A tyrosine stands out from a helix at this site on the SAV-6107-like HEPN domain-containing protein from Tessaracoccus, amid a mix of charged and nonpolar side chains. The binder is a 63-residue minibinder that meets the site with two helices. All structures and binding outcomes here come from computation, and none is measured in a laboratory.

Target sequence: MATTDPTPRPADRYVHAHRQAEQVALKVISASPRRFRGRHDVWELLGLVAPELGEWASFFGYLSTRVEVAAAGEHAIISAREADDLARDLERFCVDAARRVRRVGERGAS

Starting binder: PTKAERVLKELEYFKIMLGVLIRKFEKKVKKGATEEDVAYFLKRVKMLIEETGMRIERILEEP

Modelled complex:
């Protein structure tokens, strides 16, 4: 039963928020007509496709190591404040990413 | 816990996270790491060091 009676622990909220950011990044990447050779992680690709989102790409890419450690069971590595801060950052990133996708669509529709 | 104990805990987390980065880089080296892979790894290590330092500074600045 997937009830949400207890608040998810901070590490779980943090990991979830980061994975949501990854999905948003994938949407931005897929909206771009550009293709890149070689193997790049999602954050490298985001920065290449959308340089104006480059600081976001560095930020979330940097956090991915803490996310891996937290997801592996090291839950104390993430404080409640950090989980709350990342949720807020995710909201801001979503706004900026949506602007990018709209601008790409508008240029193609001329 | 004392400030020293909290600093030690932050250093323990640093070691764990650095270990994760090193293992990922080892896999890239086995597959033929590019100069871009090396630069990316270095960037990740520098950011980890900076964050750990800031966390330790915050502990020491507490009254």
């Amino acid at each position: 039963m997937a009830t949400t009676d207890p608040t998810p622990r901070p590490a779980d909220r943090y990991v979830h928020a980061h994975r949501q950011a990854e999905q948003v990044a994938l949407k931005v990447i897929s909206a771009s007509p550009r293709r890149f050779r070689g193997r790049h992680d999602v954050w490298e690709l985001l920065g290449l496709v959308a340089p104006e989102l480059g600081e976001w790409a560095s930020f979330f890419g940097y956090l991915s190591t803490r996310v891996e450690v937290a997801a592996a069971g090291e839950h104390a590595i993430i404080s409640a404040r950090e989980a709350d801060d990342l949720a807020r950052d995710l909201e801001r990133f979503c706004v900026d990413a949506a602007r990018r996708v709209r601008r790409v669509g508008e240029r193609g529709a001329s | 816990p004392t400030k020293a104990e909290r600093v030690l805990k932050e250093l323990e987390y640093f070691k764990i996270m650095l270990g994760v980065l090193i293992r990922k880089f080892e896999k890239k080296v086995k597959k033929g790491a590019t100069e871009e892979d090396v630069a990316y790894f270095l960037k990740r290590v520098k950011m980890l060091i900076e964050e750990t330092g800031m966390r330790i500074e915050r502990i020491l600045e507490e009254p």

Each variant carries substitutions in the binder and is compared with the template, the best design so far.

What happens when Met17, in the first helix, changes to Lys?

Result: Predicted affinity falls. Met17 rests against the target's Thr65, Arg66, Val69 and Ile77, while the variant cannot be placed with confidence. Lysine probably suffers from bringing a positive charge into a partly nonpolar patch beside an arginine.

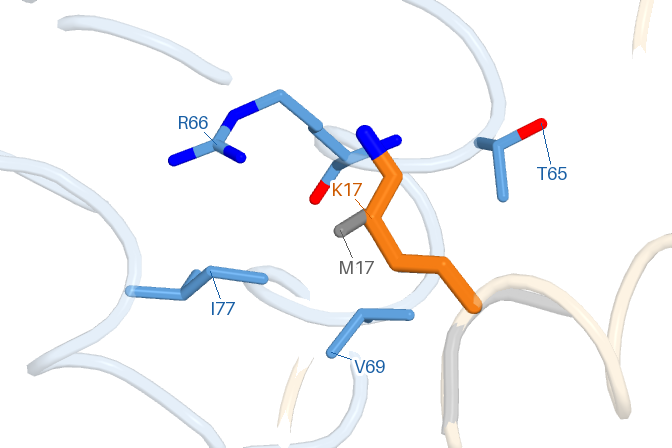
Met17 to Lys is overlaid on the template's pose near target Thr65, Arg66, Val69 and Ile77, with the old side chain gray, the new one orange and target residues blue. Dashes in these pictures mark polar contacts in a single prediction; the discussion ignores those that don't recur across predictions.

What does Leu48 to Gly do in the second helix?

Result: The variant underperforms in silico, and its pose is uncertain. Leu48 has no consistent target contact, so contacts do not explain this. Glycine may destabilize the helix.

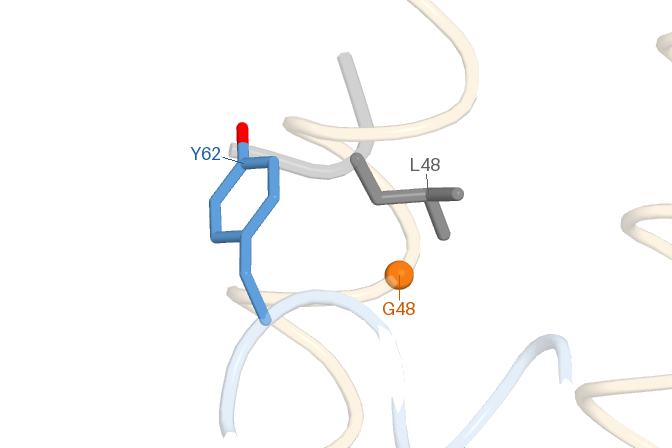
Leu48 to Gly is shown with target Tyr62.

How do Tyr40 to Arg and Arg55 to Met fare together in the second helix?

Result: Predicted affinity drops, and no reliable pose emerges. In the template, Tyr40 hydrogen-bonds to the target's Asp41 and lies against it and Glu44, while Arg55 forms a salt bridge with the target's Glu82. Methionine cannot make that bridge, but either substitution could be responsible.

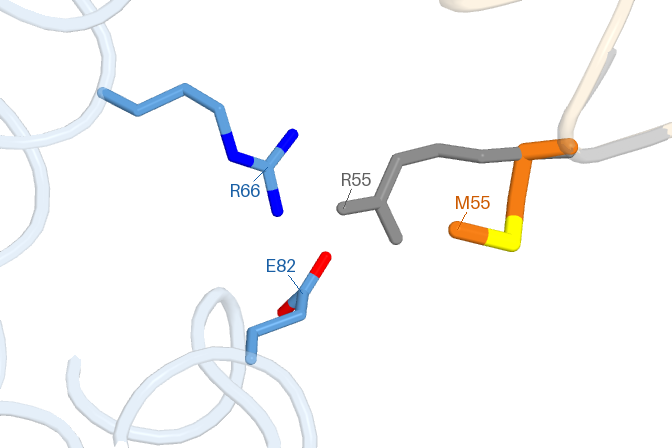
Arg55 to Met is overlaid on the template's pose near target Arg66 and Glu82.

What follows from Lys24 to Trp, in the first helix?

Result: This variant underperforms in silico, with no dependable placement. Lys24 pairs with the target's Glu68, and a bulky, neutral ring is probably a poor replacement for that charge.

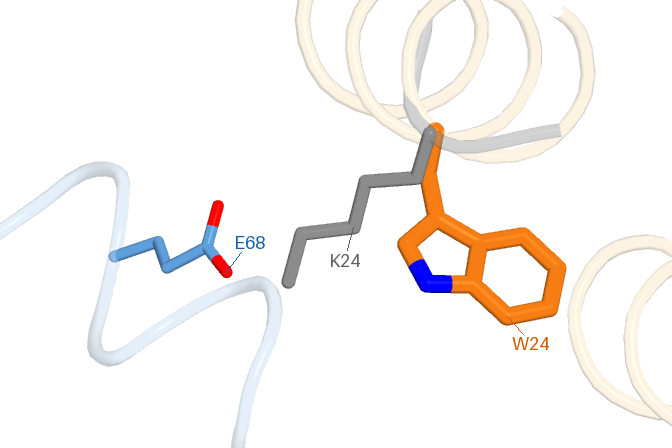
Lys24 to Trp is overlaid on the template's pose beside target Glu68.

What about Arg55 to Thr alone?

Result: Predicted affinity falls, and the binding mode is unclear. Arg55 sits near the target's like-charged Arg66 as well as bridging to Glu82. Threonine removes both interactions, which suggests that the bridge is worth more than the repulsion costs.

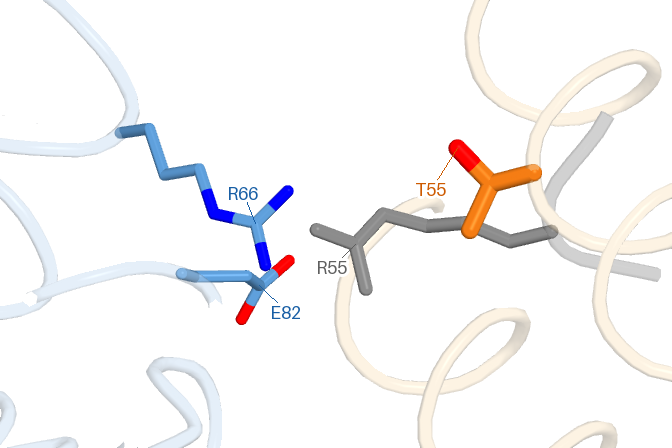
Arg55 to Thr is shown with target Arg66 and Glu82.

How does Met17 to Tyr combine with Lys43 to Met, in the second helix?

Result: The pair underperforms in silico and leaves the pose unresolved. A rigid ring may fit less well than flexible methionine between the target's Thr65 and Ile77. Lys43 has no stable target contact here, but its replacement could also contribute.

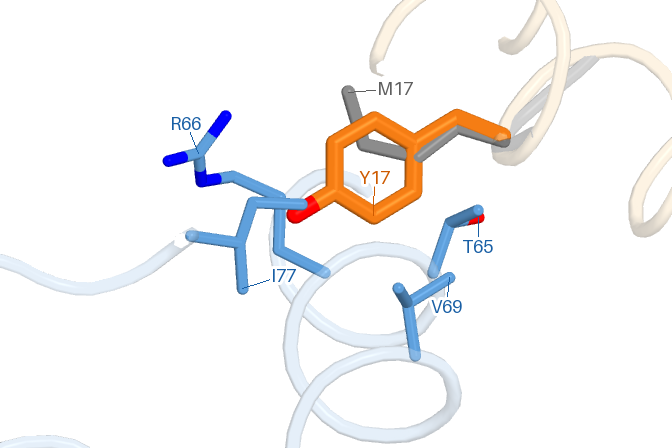
Met17 to Tyr is overlaid on the template's pose among target Thr65, Arg66, Val69 and Ile77.

What is the effect of Arg55 to Asp?

Result: Predicted affinity declines, without a trustworthy pose. Aspartate could in principle attract the target's Arg66, but it would repel Glu82. As with threonine, losing the long, positive side chain seems costly.

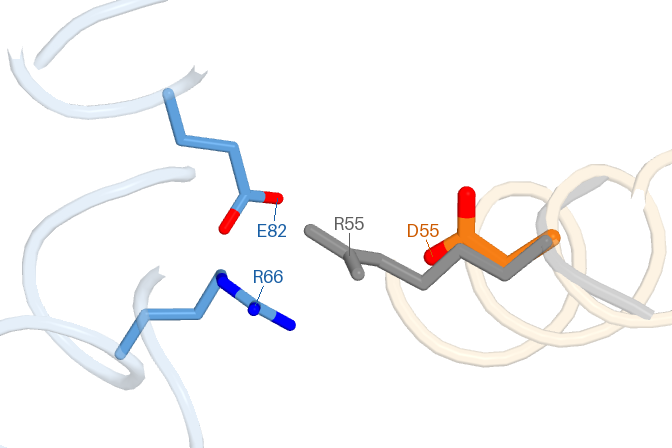
Arg55 to Asp is overlaid on the template's pose near target Arg66 and Glu82.

Where do Lys31 to Arg, in the first helix, and Arg55 to His lead?

Result: The variant underperforms in silico, and its position is in doubt. Lys31 makes no regular target contact, and arginine keeps its charge. Histidine, shorter and mostly neutral, is unlikely to preserve the bridge to the target's Glu82, though its effect is not isolated.

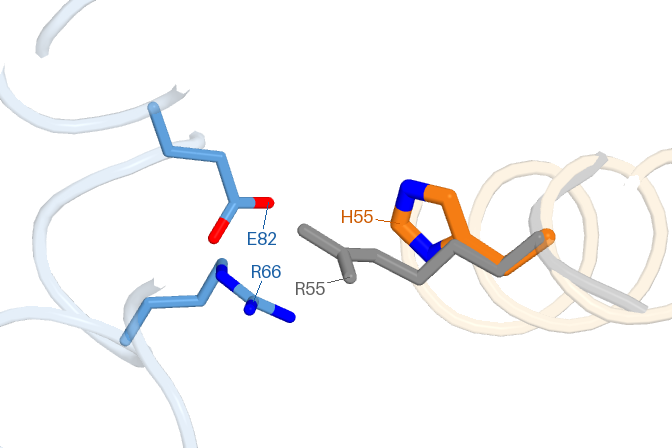
Arg55 to His is overlaid on the template's pose near target Arg66 and Glu82.

What comes of Ile16 to Val, in the first helix, with Leu48 to Tyr?

Result: Predicted affinity goes down, and no clear pose forms. Ile16 touches the target's Val69, which a shorter side chain may struggle to reach. Tyrosine at 48 might instead crowd the binder's own packing.

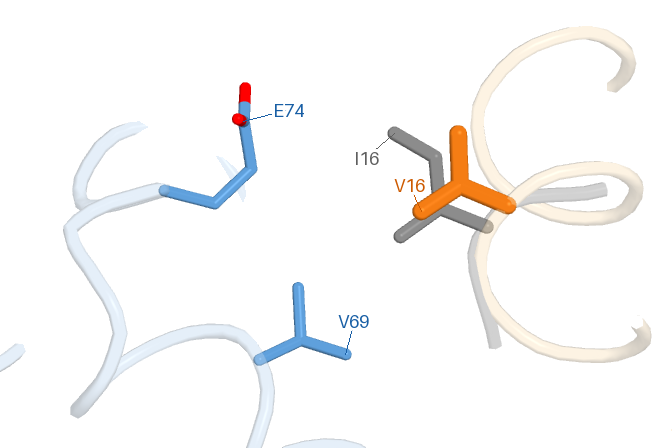
Ile16 to Val is overlaid on the template's pose near target Val69 and Glu74.

How does the first helix respond to Leu21 to Asp?

Result: The variant underperforms in silico and has no convincing pose. Leu21 leans on the target's Thr65. Aspartate offers little nonpolar surface, and shielding its charge from water there is probably expensive.

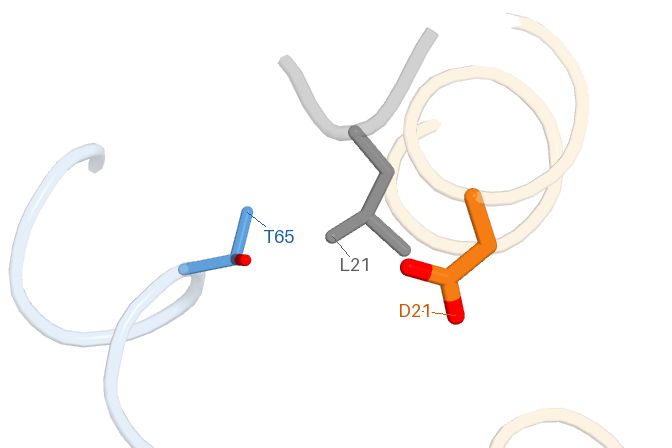
Leu21 to Asp is shown with target Thr65.

What does Ile16 to Ala do by itself?

Result: Predicted affinity falls, with the placement uncertain. Alanine's methyl group probably cannot replace isoleucine's contact with the target's Val69, suggesting that this position needs nonpolar bulk.

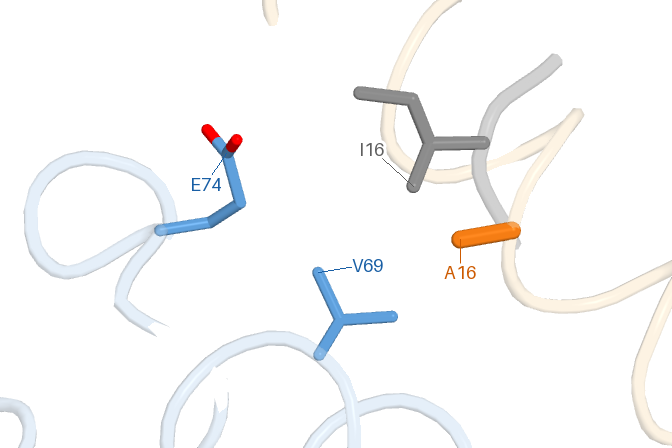
Ile16 to Ala is shown with target Val69 and Glu74.

What happens with Lys43 to Asp and Arg44 to Glu, neighbors in the second helix?

Result: Together they underperform in silico, yielding no firm pose. Arg44 hydrogen-bonds to the target's Thr65, whereas Lys43 has no lasting contact. Reversing both charges may repel the site's acidic residues, but the two effects cannot be separated.

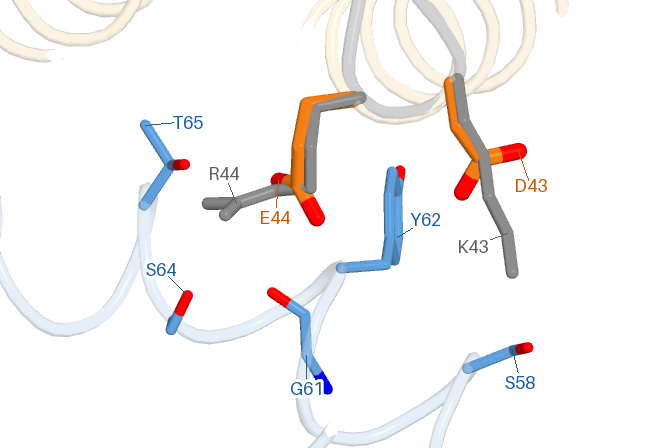
Arg44 to Glu and Lys43 to Asp are overlaid on the template's pose near target Gly61, Tyr62, Ser64 and Thr65.

How does Tyr13 to Asp fare in the first helix?

Result: Predicted affinity rises sharply, and this variant becomes the template. Tyr13 lies against the target's Glu74 and Ile77, while Asp13 keeps only Ile77. The binder's Ile16 now meets target Glu74, and its Lys43 forms salt bridges with target Asp41 and Glu44. Since the new contacts appear elsewhere, removing the ring may let the whole binder settle differently.

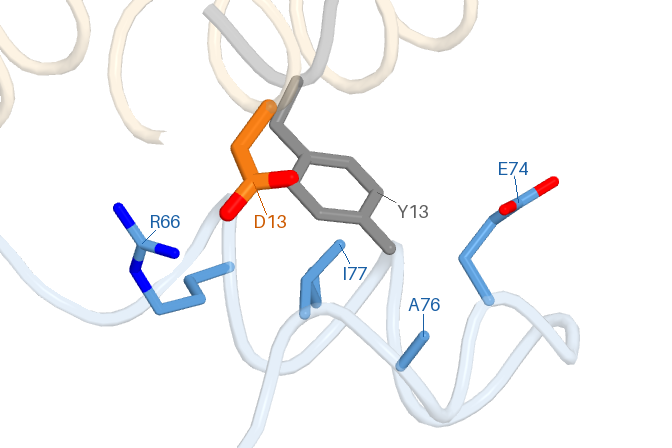
Tyr13 to Asp is shown with target Arg66, Glu74, Ala76 and Ile77.

What do Gly19 to Ala, in the first helix, and Glu51 to Tyr, in the second, do together?

Result: The variant outperforms the template in silico, and both substitutions are carried forward. Glu51 touches the target's Tyr62 and bridges to Arg66. Tyr51 gives up the bridge but covers both Tyr62 and Leu63, and the binder's Asp13 now pairs with Arg66. Packing of the binder's Leu48 on target Thr65, and of its Arg55 on target Arg66, is lost. Neither residue at 19 holds a target contact, though alanine may steady the helix, so neither substitution can take sole credit.

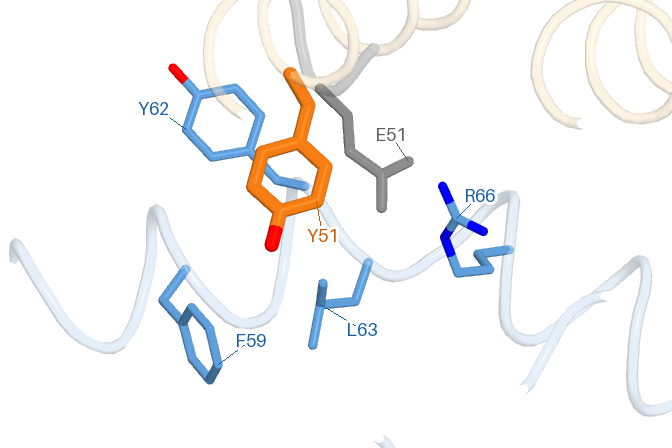
Glu51 to Tyr is shown with target Phe59, Tyr62, Leu63 and Arg66.

What is the effect of Val20 to Tyr, in the first helix?

Result: Predicted affinity rises, making this the new template. Val20 reaches only the target's Val69. Tyr20 retains that contact and also lies along the target's Glu68 and hydrogen-bonds to it. A ring with a polar tip appears to suit this meeting of nonpolar and acidic surface.

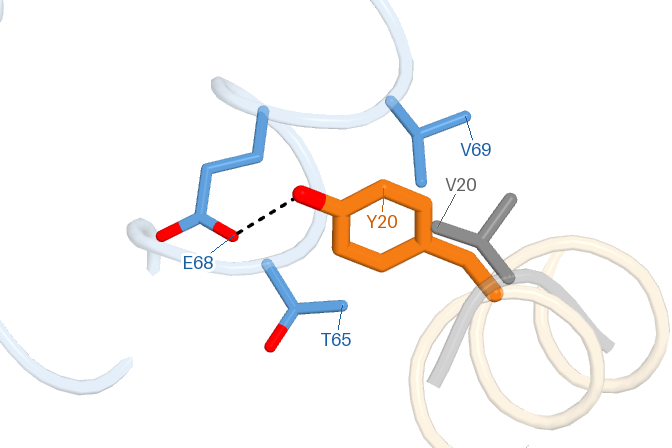
Val20 to Tyr is shown with target Thr65, Glu68 and Val69.

What follows from Tyr51 to Lys?

Result: The variant underperforms in silico by a wide margin. Lys51 still touches the target's Tyr62 but loses Leu63. The binder's Glu10 also loses its salt bridge to target Arg66, and its Lys43 loses the bridge to target Asp41 and its packing on Glu44. The ring seems to help seat the whole interface, and a positive charge near Arg66 may add to the cost.

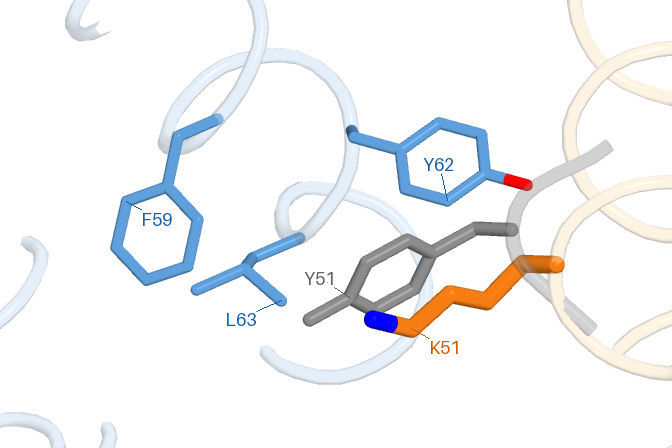
Tyr51 to Lys is shown with target Phe59, Tyr62 and Leu63.

How do Asp13 to Leu and Tyr51 to Ile fare as a pair?

Result: Predicted affinity falls steeply. Leu13 keeps the target's Ile77 but cannot bridge to Arg66, and Ile51 keeps Tyr62 but misses Leu63. The binder's Glu10, Met17 and Lys43 lose their contacts with target Arg66, Ile77 and Asp41, respectively. Either substitution could be at fault, and nonpolar character alone appears insufficient.

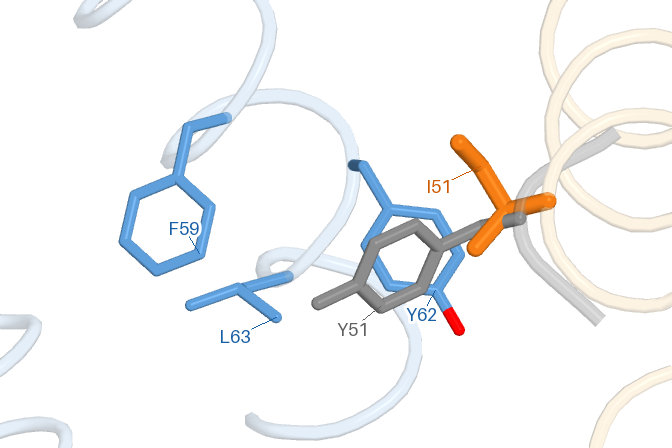
Tyr51 to Ile is shown with target Phe59, Tyr62 and Leu63.

The best design overall carries Tyr13 to Asp, Gly19 to Ala, Val20 to Tyr and Glu51 to Tyr. It far outperforms the starting binder in silico, and its interface is predicted with confidence.

Final binder: PTKAERVLKELEDFKIMLAYLIRKFEKKVKKGATEEDVAYFLKRVKMLIEYTGMRIERILEEP

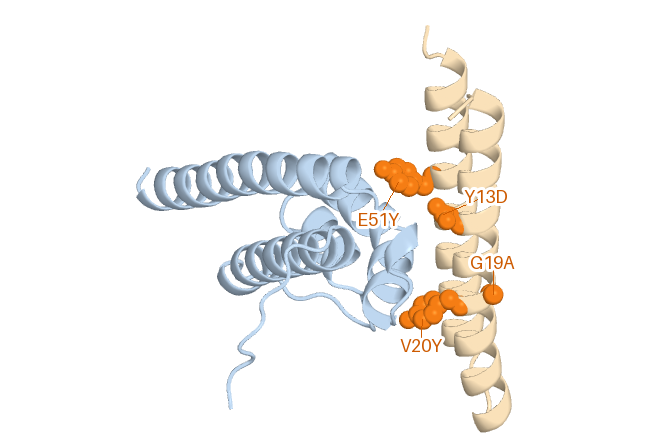
The whole final complex shows the target in pale blue and the binder in pale orange, with side chains that differ from the start as orange spheres.

For this target, the predictions favor close packing flanked by matched charges. On the binder's second helix, Met47, Glu50, Tyr51 and Met54 surround the target's Tyr62, with Glu50 hydrogen-bonding to it and the ring at 51 extending to Leu63. On the first, they favor nonpolar Ile16, Met17 and Leu21 along the target's surface from Thr65 to Ile77, and tyrosine at 20 against target Glu68 and Val69.

In the favored arrangement, the binder's acidic Glu10 and Asp13 face target Arg66. Its basic residues meet the target's acids: Lys24 and Arg44 with Glu68, Lys43 with Asp41 and Glu44, and Arg55 with Glu82. The predictions argue against lysine at binder positions 17 or 51, aspartate at 21, alanine at 16, glycine at 48, tyrosine at 13, and giving up the positive charge at 24 or 55.